The target is autophagy-related protein 8: MRSKFKDEHPFEKRKAEAERIRQKYADRIPVICEKVEKSDIATIDKKKYLVPADLTVGQFVYVIRKRIKLSPEKAIFIFVDEVLPPTAALMSSIYEEHKDEDGFLYITYSGENTFGDL

The starting binder is a nanobody: EVQLLESGGGEVQPGGSLRLSCAASGFDFDTIYTSWYRQAPGKQREWVSTIYDGGSIEYAESVKGRFTISRDNAKNTLYLQMSSLRAEDTAVYYCARFGFGVIGDYIAVEEVWGQGTLVTVKP

In silico complex, binder last:
Amino acid sequence: MRSKFKDEHPFEKRKAEAERIRQKYADRIPVICEKVEKSDIATIDKKKYLVPADLTVGQFVYVIRKRIKLSPEKAIFIFVDEVLPPTAALMSSIYEEHKDEDGFLYITYSGENTFGDL
Amino acid sequence: EVQLLESGGGEVQPGGSLRLSCAASGFDFDTIYTSWYRQAPGKQREWVSTIYDGGSIEYAESVKGRFTISRDNAKNTLYLQMSSLRAEDTAVYYCARFGFGVIGDYIAVEEVWGQGTLVTVKP
């Protein structure tokens, strides 16, 4: 799976940015959130997020719902490394396990509960 | 500046009940959701329950059926009704409010925490 953020920004610049943000906001998790390319759900207007370490995955899903203004009856799912994370897990735990080499946590969202990759 | 003050903690026997309150004062930001967390001695802080701005509610598995989160928007107060308390519920309980902020070109989730109220369930 290819992130548009990674395509648009060289590794060294992404790493430097993540390091700066983590140094200045040590209690925050830097997240890149992007739509699964083939999903028909609304495209998010901002992809860069700073979230508290104590935020749950479920709370982050709600944040994304608010950003894309998703109707309450519509489903949304998030994926980390192509897997649905437990909703009660803390973002800090997800970060420690799944952070990219550049220091960002990459998350994708979809209207489907299966990760689309073709 | 928003400040949160928890109250209602104390000592209780197993099986007992307590009602925690979290009063907000000062100016408020656009709250997305409000939550209870707890921290037992020597353990990491754990999430307990959340009520979202749209009214939906979530609970941790360890408290489902025993705890009830609610709010009174007119009083700007969050509540946690705790029932069937067990020794493992002994902890300092914190309320927290979360809202949107902006840091540079990032969307930030901002947080404000209270100082906590101690709940002790006697053996």

The site spans a target strand carrying K48 to P52, a helix carrying Q59, Y62 and V63, and neighbours such as I21 and R28. The nanobody's CDR3 loop pairs with the strand, backbone to backbone, while CDR1 and CDR2 face the helix. Numbering is sequential along each chain, with no antibody scheme. All structures, gains, losses and ties here are computed estimates, not measurements.

## T50V

Binder T50, in CDR2, hydrogen-bonds to target Q59. What happens with valine?

Predicted binding is about the same, so the starting design remains the current lead. Valine has no hydroxyl and only grazes Q59, which suggests this bond is dispensable.

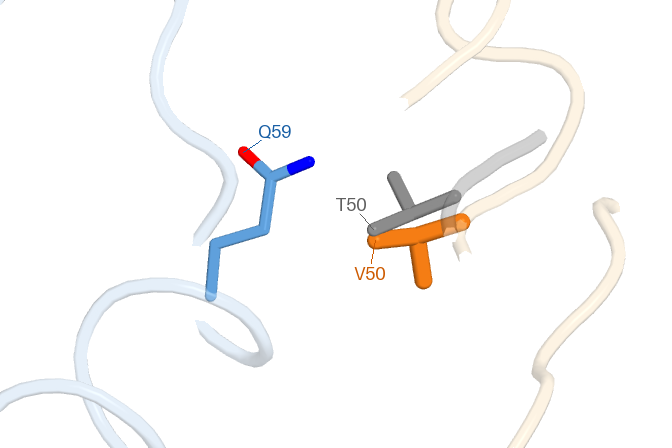
T50V beside target Q59, with the old side chain gray, the new one orange and target residues blue. Here and below, any dashes link polar atoms that lie close in one sampled model; the discussion ignores those that don't recur across predictions.

## F100Y

In CDR3, binder F100 rests against target V63, K66 and R67. Does tyrosine make a difference?

By the score, hardly any. The ring keeps V63 and R67 but leaves K66, and the swap is set aside.

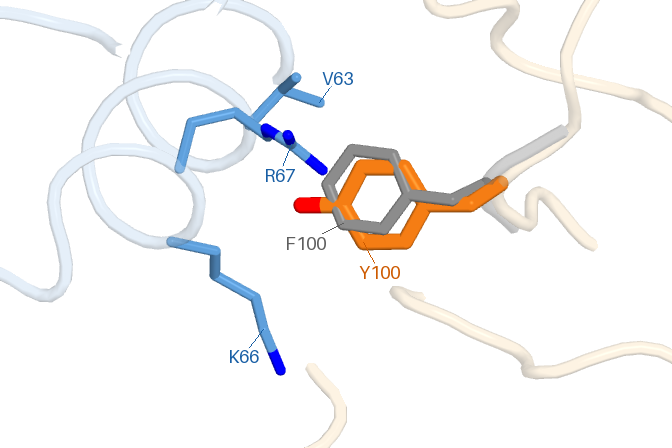
F100Y with target V63, K66 and R67.

## V109Y

Binder V109, in CDR3, touches target V51, P52 and V63, while its backbone bonds to R28 and L50. How does tyrosine fare?

The mutant roughly ties with the current lead and is not kept. Both backbone bonds survive, and the ring lies against R28 and P52. The binder shifts, perhaps to accommodate the bulk.

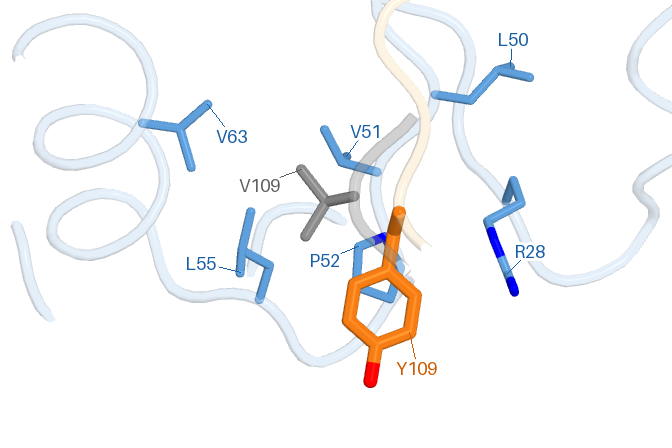
V109Y with target R28, L50, V51, P52 and V63.

## G54D

Binder G54, in CDR2, only brushes target Y62. What does aspartate do here?

It is predicted to boost binding, and this mutant becomes the current lead. The new residue sits against Y62 and hydrogen-bonds to it through its backbone. The gain may reflect this closer fit more than the charge.

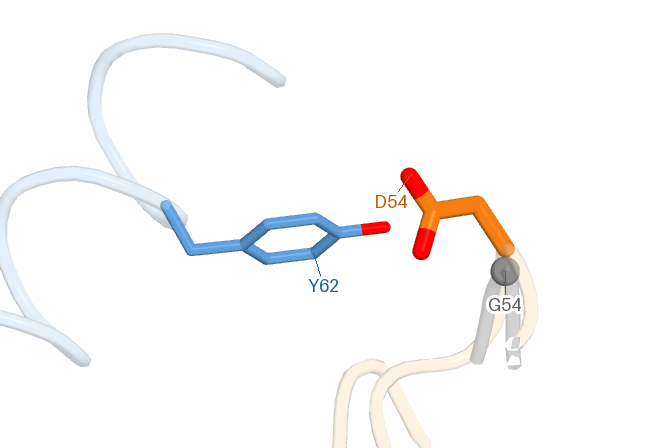
G54D beside target Y62.

## V109D

What if aspartate replaces binder V109 against target V51, P52 and V63?

The mutant is predicted to bind worse. Those nonpolar contacts vanish, along with the backbone bond to target L50. A carboxylate is probably costly to bury in so greasy a patch.

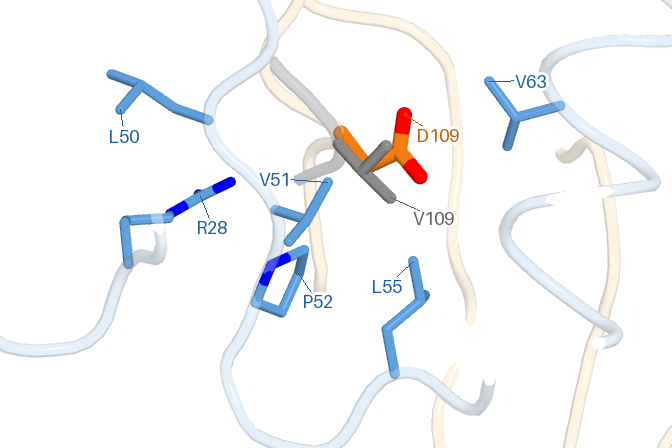
V109D with target R28, L50, V51, P52 and V63.

## T50N

How does asparagine compare with binder T50, the hydrogen-bond partner of target Q59?

The two are about level by the score, and threonine stays. Asparagine keeps the bond and lies against Q59. As valine also ties, this position seems tolerant of smallish side chains, polar or not.

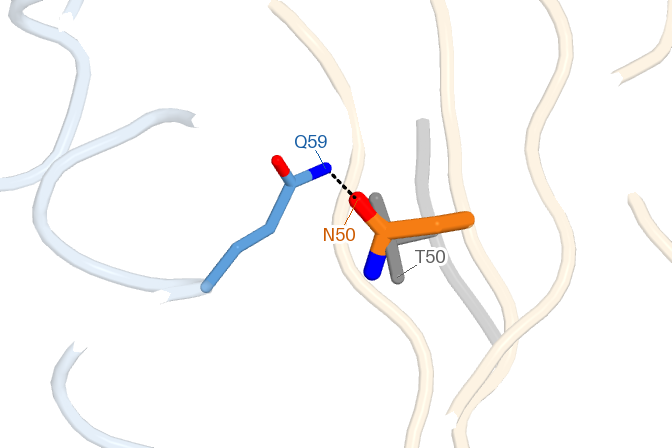
T50N beside target Q59.

## Y52L

Binder Y52, in CDR2, lies across target Q59 and Y62. What comes of a swap to leucine?

It is predicted to diminish binding. Leucine reaches Y62 but not Q59, and hydrogen bonds disappear from binder Y37, T50 and D54 to target D54, Q59 and Y62, respectively. The broad ring may help seat this whole face.

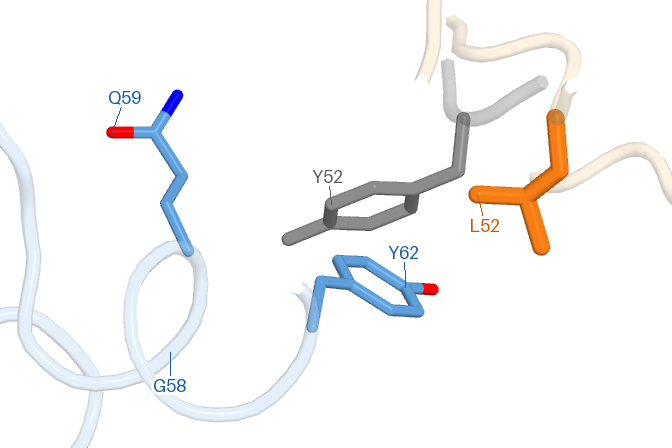
Y52L with target G58, Q59 and Y62.

## Y52T

And if threonine replaces binder Y52 over target Q59 and Y62?

This mutant is also inferior by the score. It keeps only Y62, and the same bonds from binder Y37 and T50 are lost. With a nonpolar and a polar replacement both falling short, the ring's reach is the likely requirement.

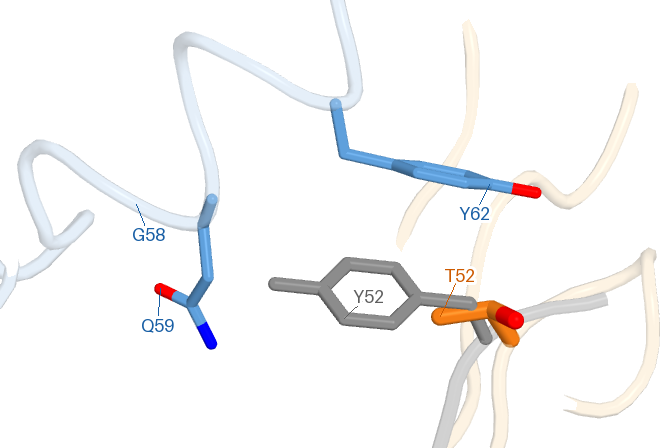
Y52T with target G58, Q59 and Y62.

## E111V

Binder E111, in CDR3, touches target P52 and lies near target D54, another acid. What is the effect of valine?

The mutant is predicted to bind better and takes over as the current lead, retaining G54D. Valine keeps the P52 contact, although binder V109 loses its backbone bond to target R28. Less charge repulsion and a nonpolar partner for proline plausibly both help.

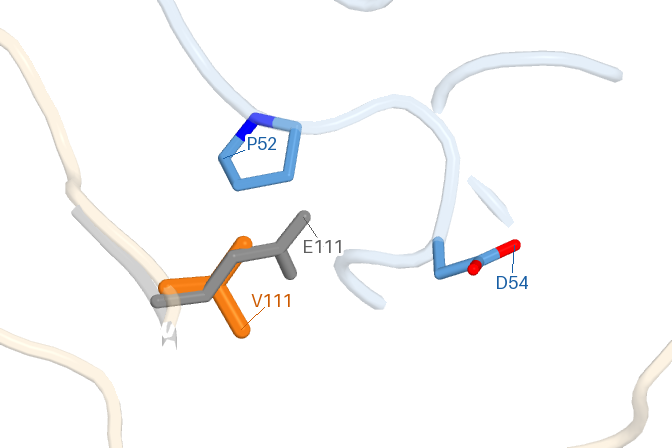
E111V with target P52 and D54.

## V111N

Binder V111 now leans on target P52. How does asparagine do in its place?

By the score it is inferior, so valine stays. Asparagine still touches P52 and is also uncharged, which suggests that valine's nonpolar surface matters in its own right.

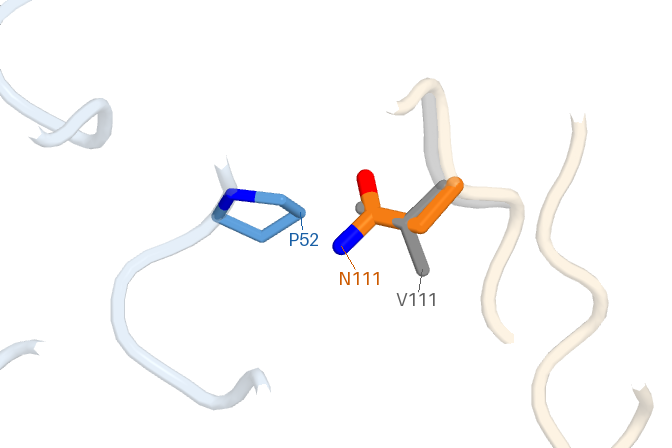
V111N beside target P52.

## V102T

Binder V102, in CDR3, has no lasting contact with the target. Does a swap to threonine register?

Predicted binding is essentially unchanged, and the current lead stands. Threonine finds no regular partner either, which probably explains the tie.

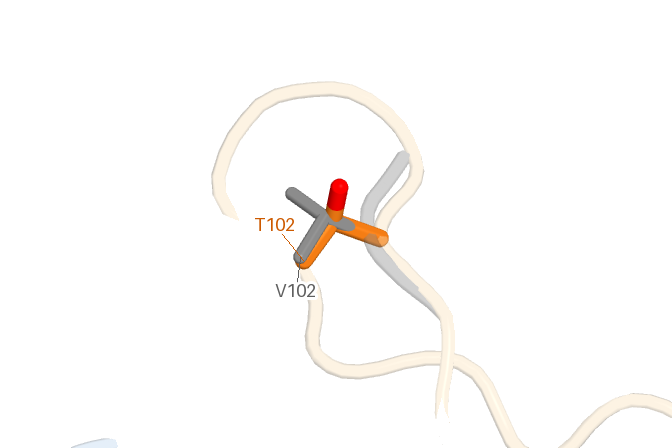
V102T, with no target residue near enough to draw.

## V109I

In the current lead, binder V109 meets target V51, P52, L55 and V63. What does isoleucine's extra carbon do?

It leaves predicted binding about where it is, and valine is retained. Isoleucine preserves the backbone bond to target L50 and all those contacts except L55, so it seems to do much the same job.

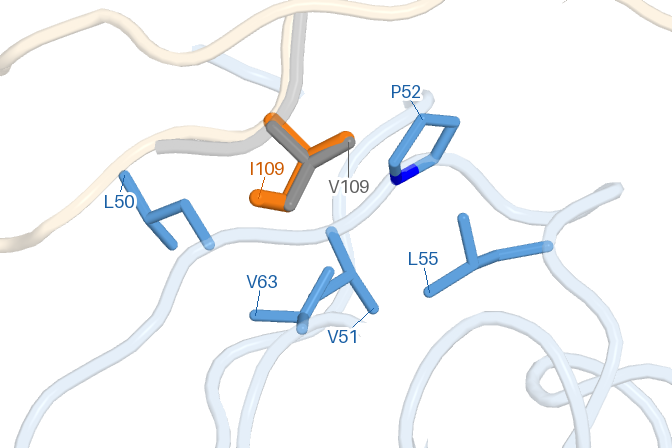
V109I with target L50, V51, P52, L55 and V63.

## A108F

Binder A108, in CDR3, just skims target R28 and L50. What happens with phenylalanine?

The swap is predicted to diminish binding. The ring presses on target Y25, R28 and L50, but binder I103 loses target L50, binder V109 loses target V63, and binder E110 loses its salt bridge to R28. The ring apparently gains contacts by displacing its neighbours.

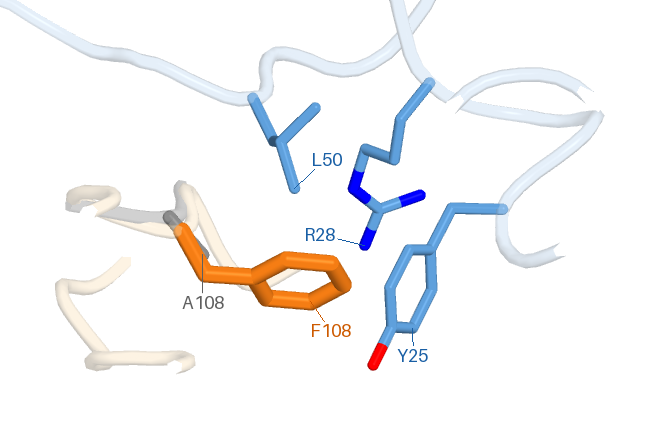
A108F with target Y25, R28 and L50.

## A108Y

What about tyrosine for binder A108, at the fringe of target R28 and L50?

This mutant, too, is predicted to bind worse. It makes phenylalanine's contacts plus a hydrogen bond to R28, yet binder I103 and E110 suffer the same losses. Bulk is the likely problem with both rings.

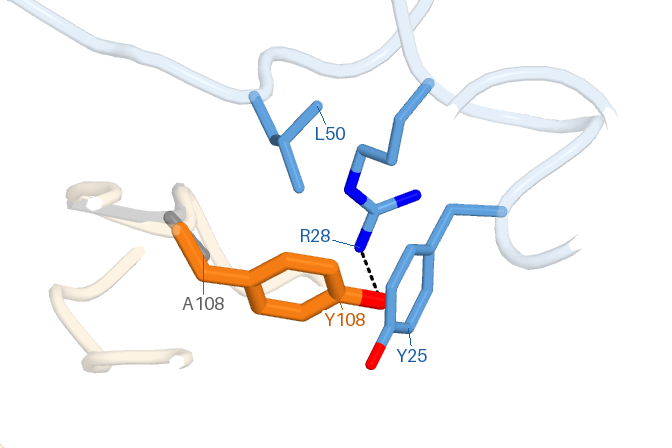
A108Y with target Y25, R28 and L50.

## Y33F

Binder Y33, in CDR1, rests on target Q59. What follows when a swap to phenylalanine removes its hydroxyl?

The mutant is superior by the score and becomes the current lead. Its ring touches target L55 and Y62 as well as Q59. Without a polar tip to satisfy, it probably settles more easily onto this partly nonpolar surface.

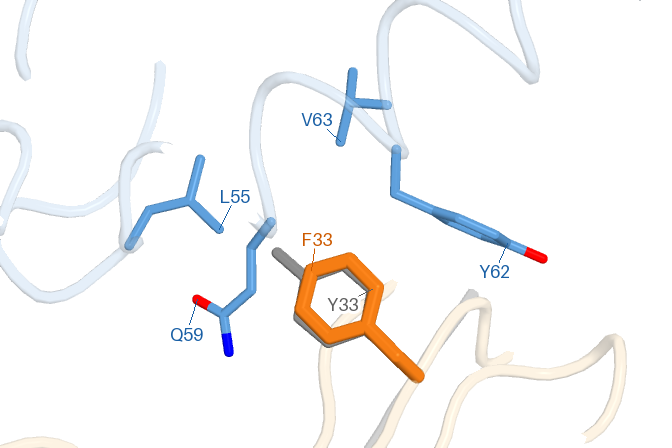
Y33F with target L55, Q59, Y62 and V63.

## E110R

Binder E110, in CDR3, forms a salt bridge with target R28. What does reversing the charge with arginine do?

Predicted binding scarcely moves, and glutamate stays. Arginine makes only glancing contact with R28, while binder V109 regains its backbone bond to that residue. The bridge may be worth little, or the restored bond may offset its loss.

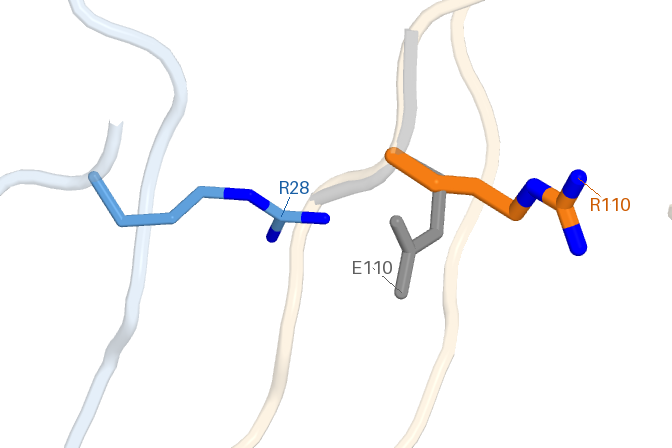
E110R beside target R28.

## The overall result

The best design carries Y33F, G54D and E111V and is predicted to bind far better than the start, with a confidently modelled interface.

Its sequence is: EVQLLESGGGEVQPGGSLRLSCAASGFDFDTIFTSWYRQAPGKQREWVSTIYDDGSIEYAESVKGRFTISRDNAKNTLYLQMSSLRAEDTAVYYCARFGFGVIGDYIAVEVVWGQGTLVTVKP

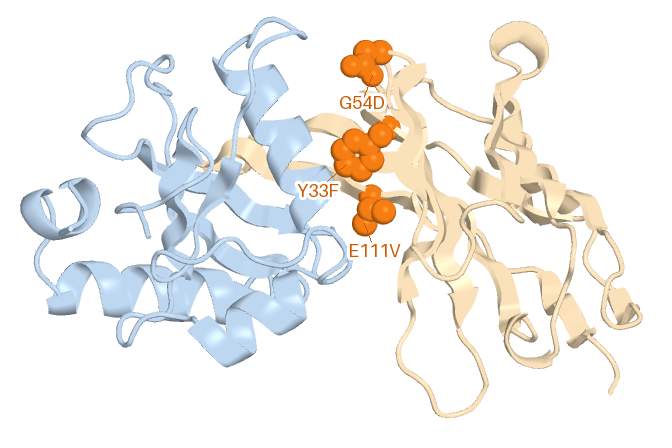
The final complex, with the target pale blue, the binder pale orange and the side chains that differ from the start as orange spheres.

## What does this target want from a binder?

Along the target strand, the predictions favor backbone pairing of binder I107 and V109 with target K48 and L50, with binder Y106 lodged among target I21, L50 and F104. Positions 106 and 107 are not varied, so their importance is inferred from contacts alone. Binder position 109 accepts valine, isoleucine or tyrosine, 108 does best with small alanine, and 111 with nonpolar valine against target P52.

At the helix, they favor aromatic rings over target Q59 and Y62: phenylalanine at binder position 33 and tyrosine at 52, with aspartate at 54 beside Y62. Binder positions 50, 100, 102 and 110 tolerate the swaps tried.

In the binder, the predictions argue against aspartate at 109, large rings at 108, smaller side chains at 52, and glutamate or asparagine at 111.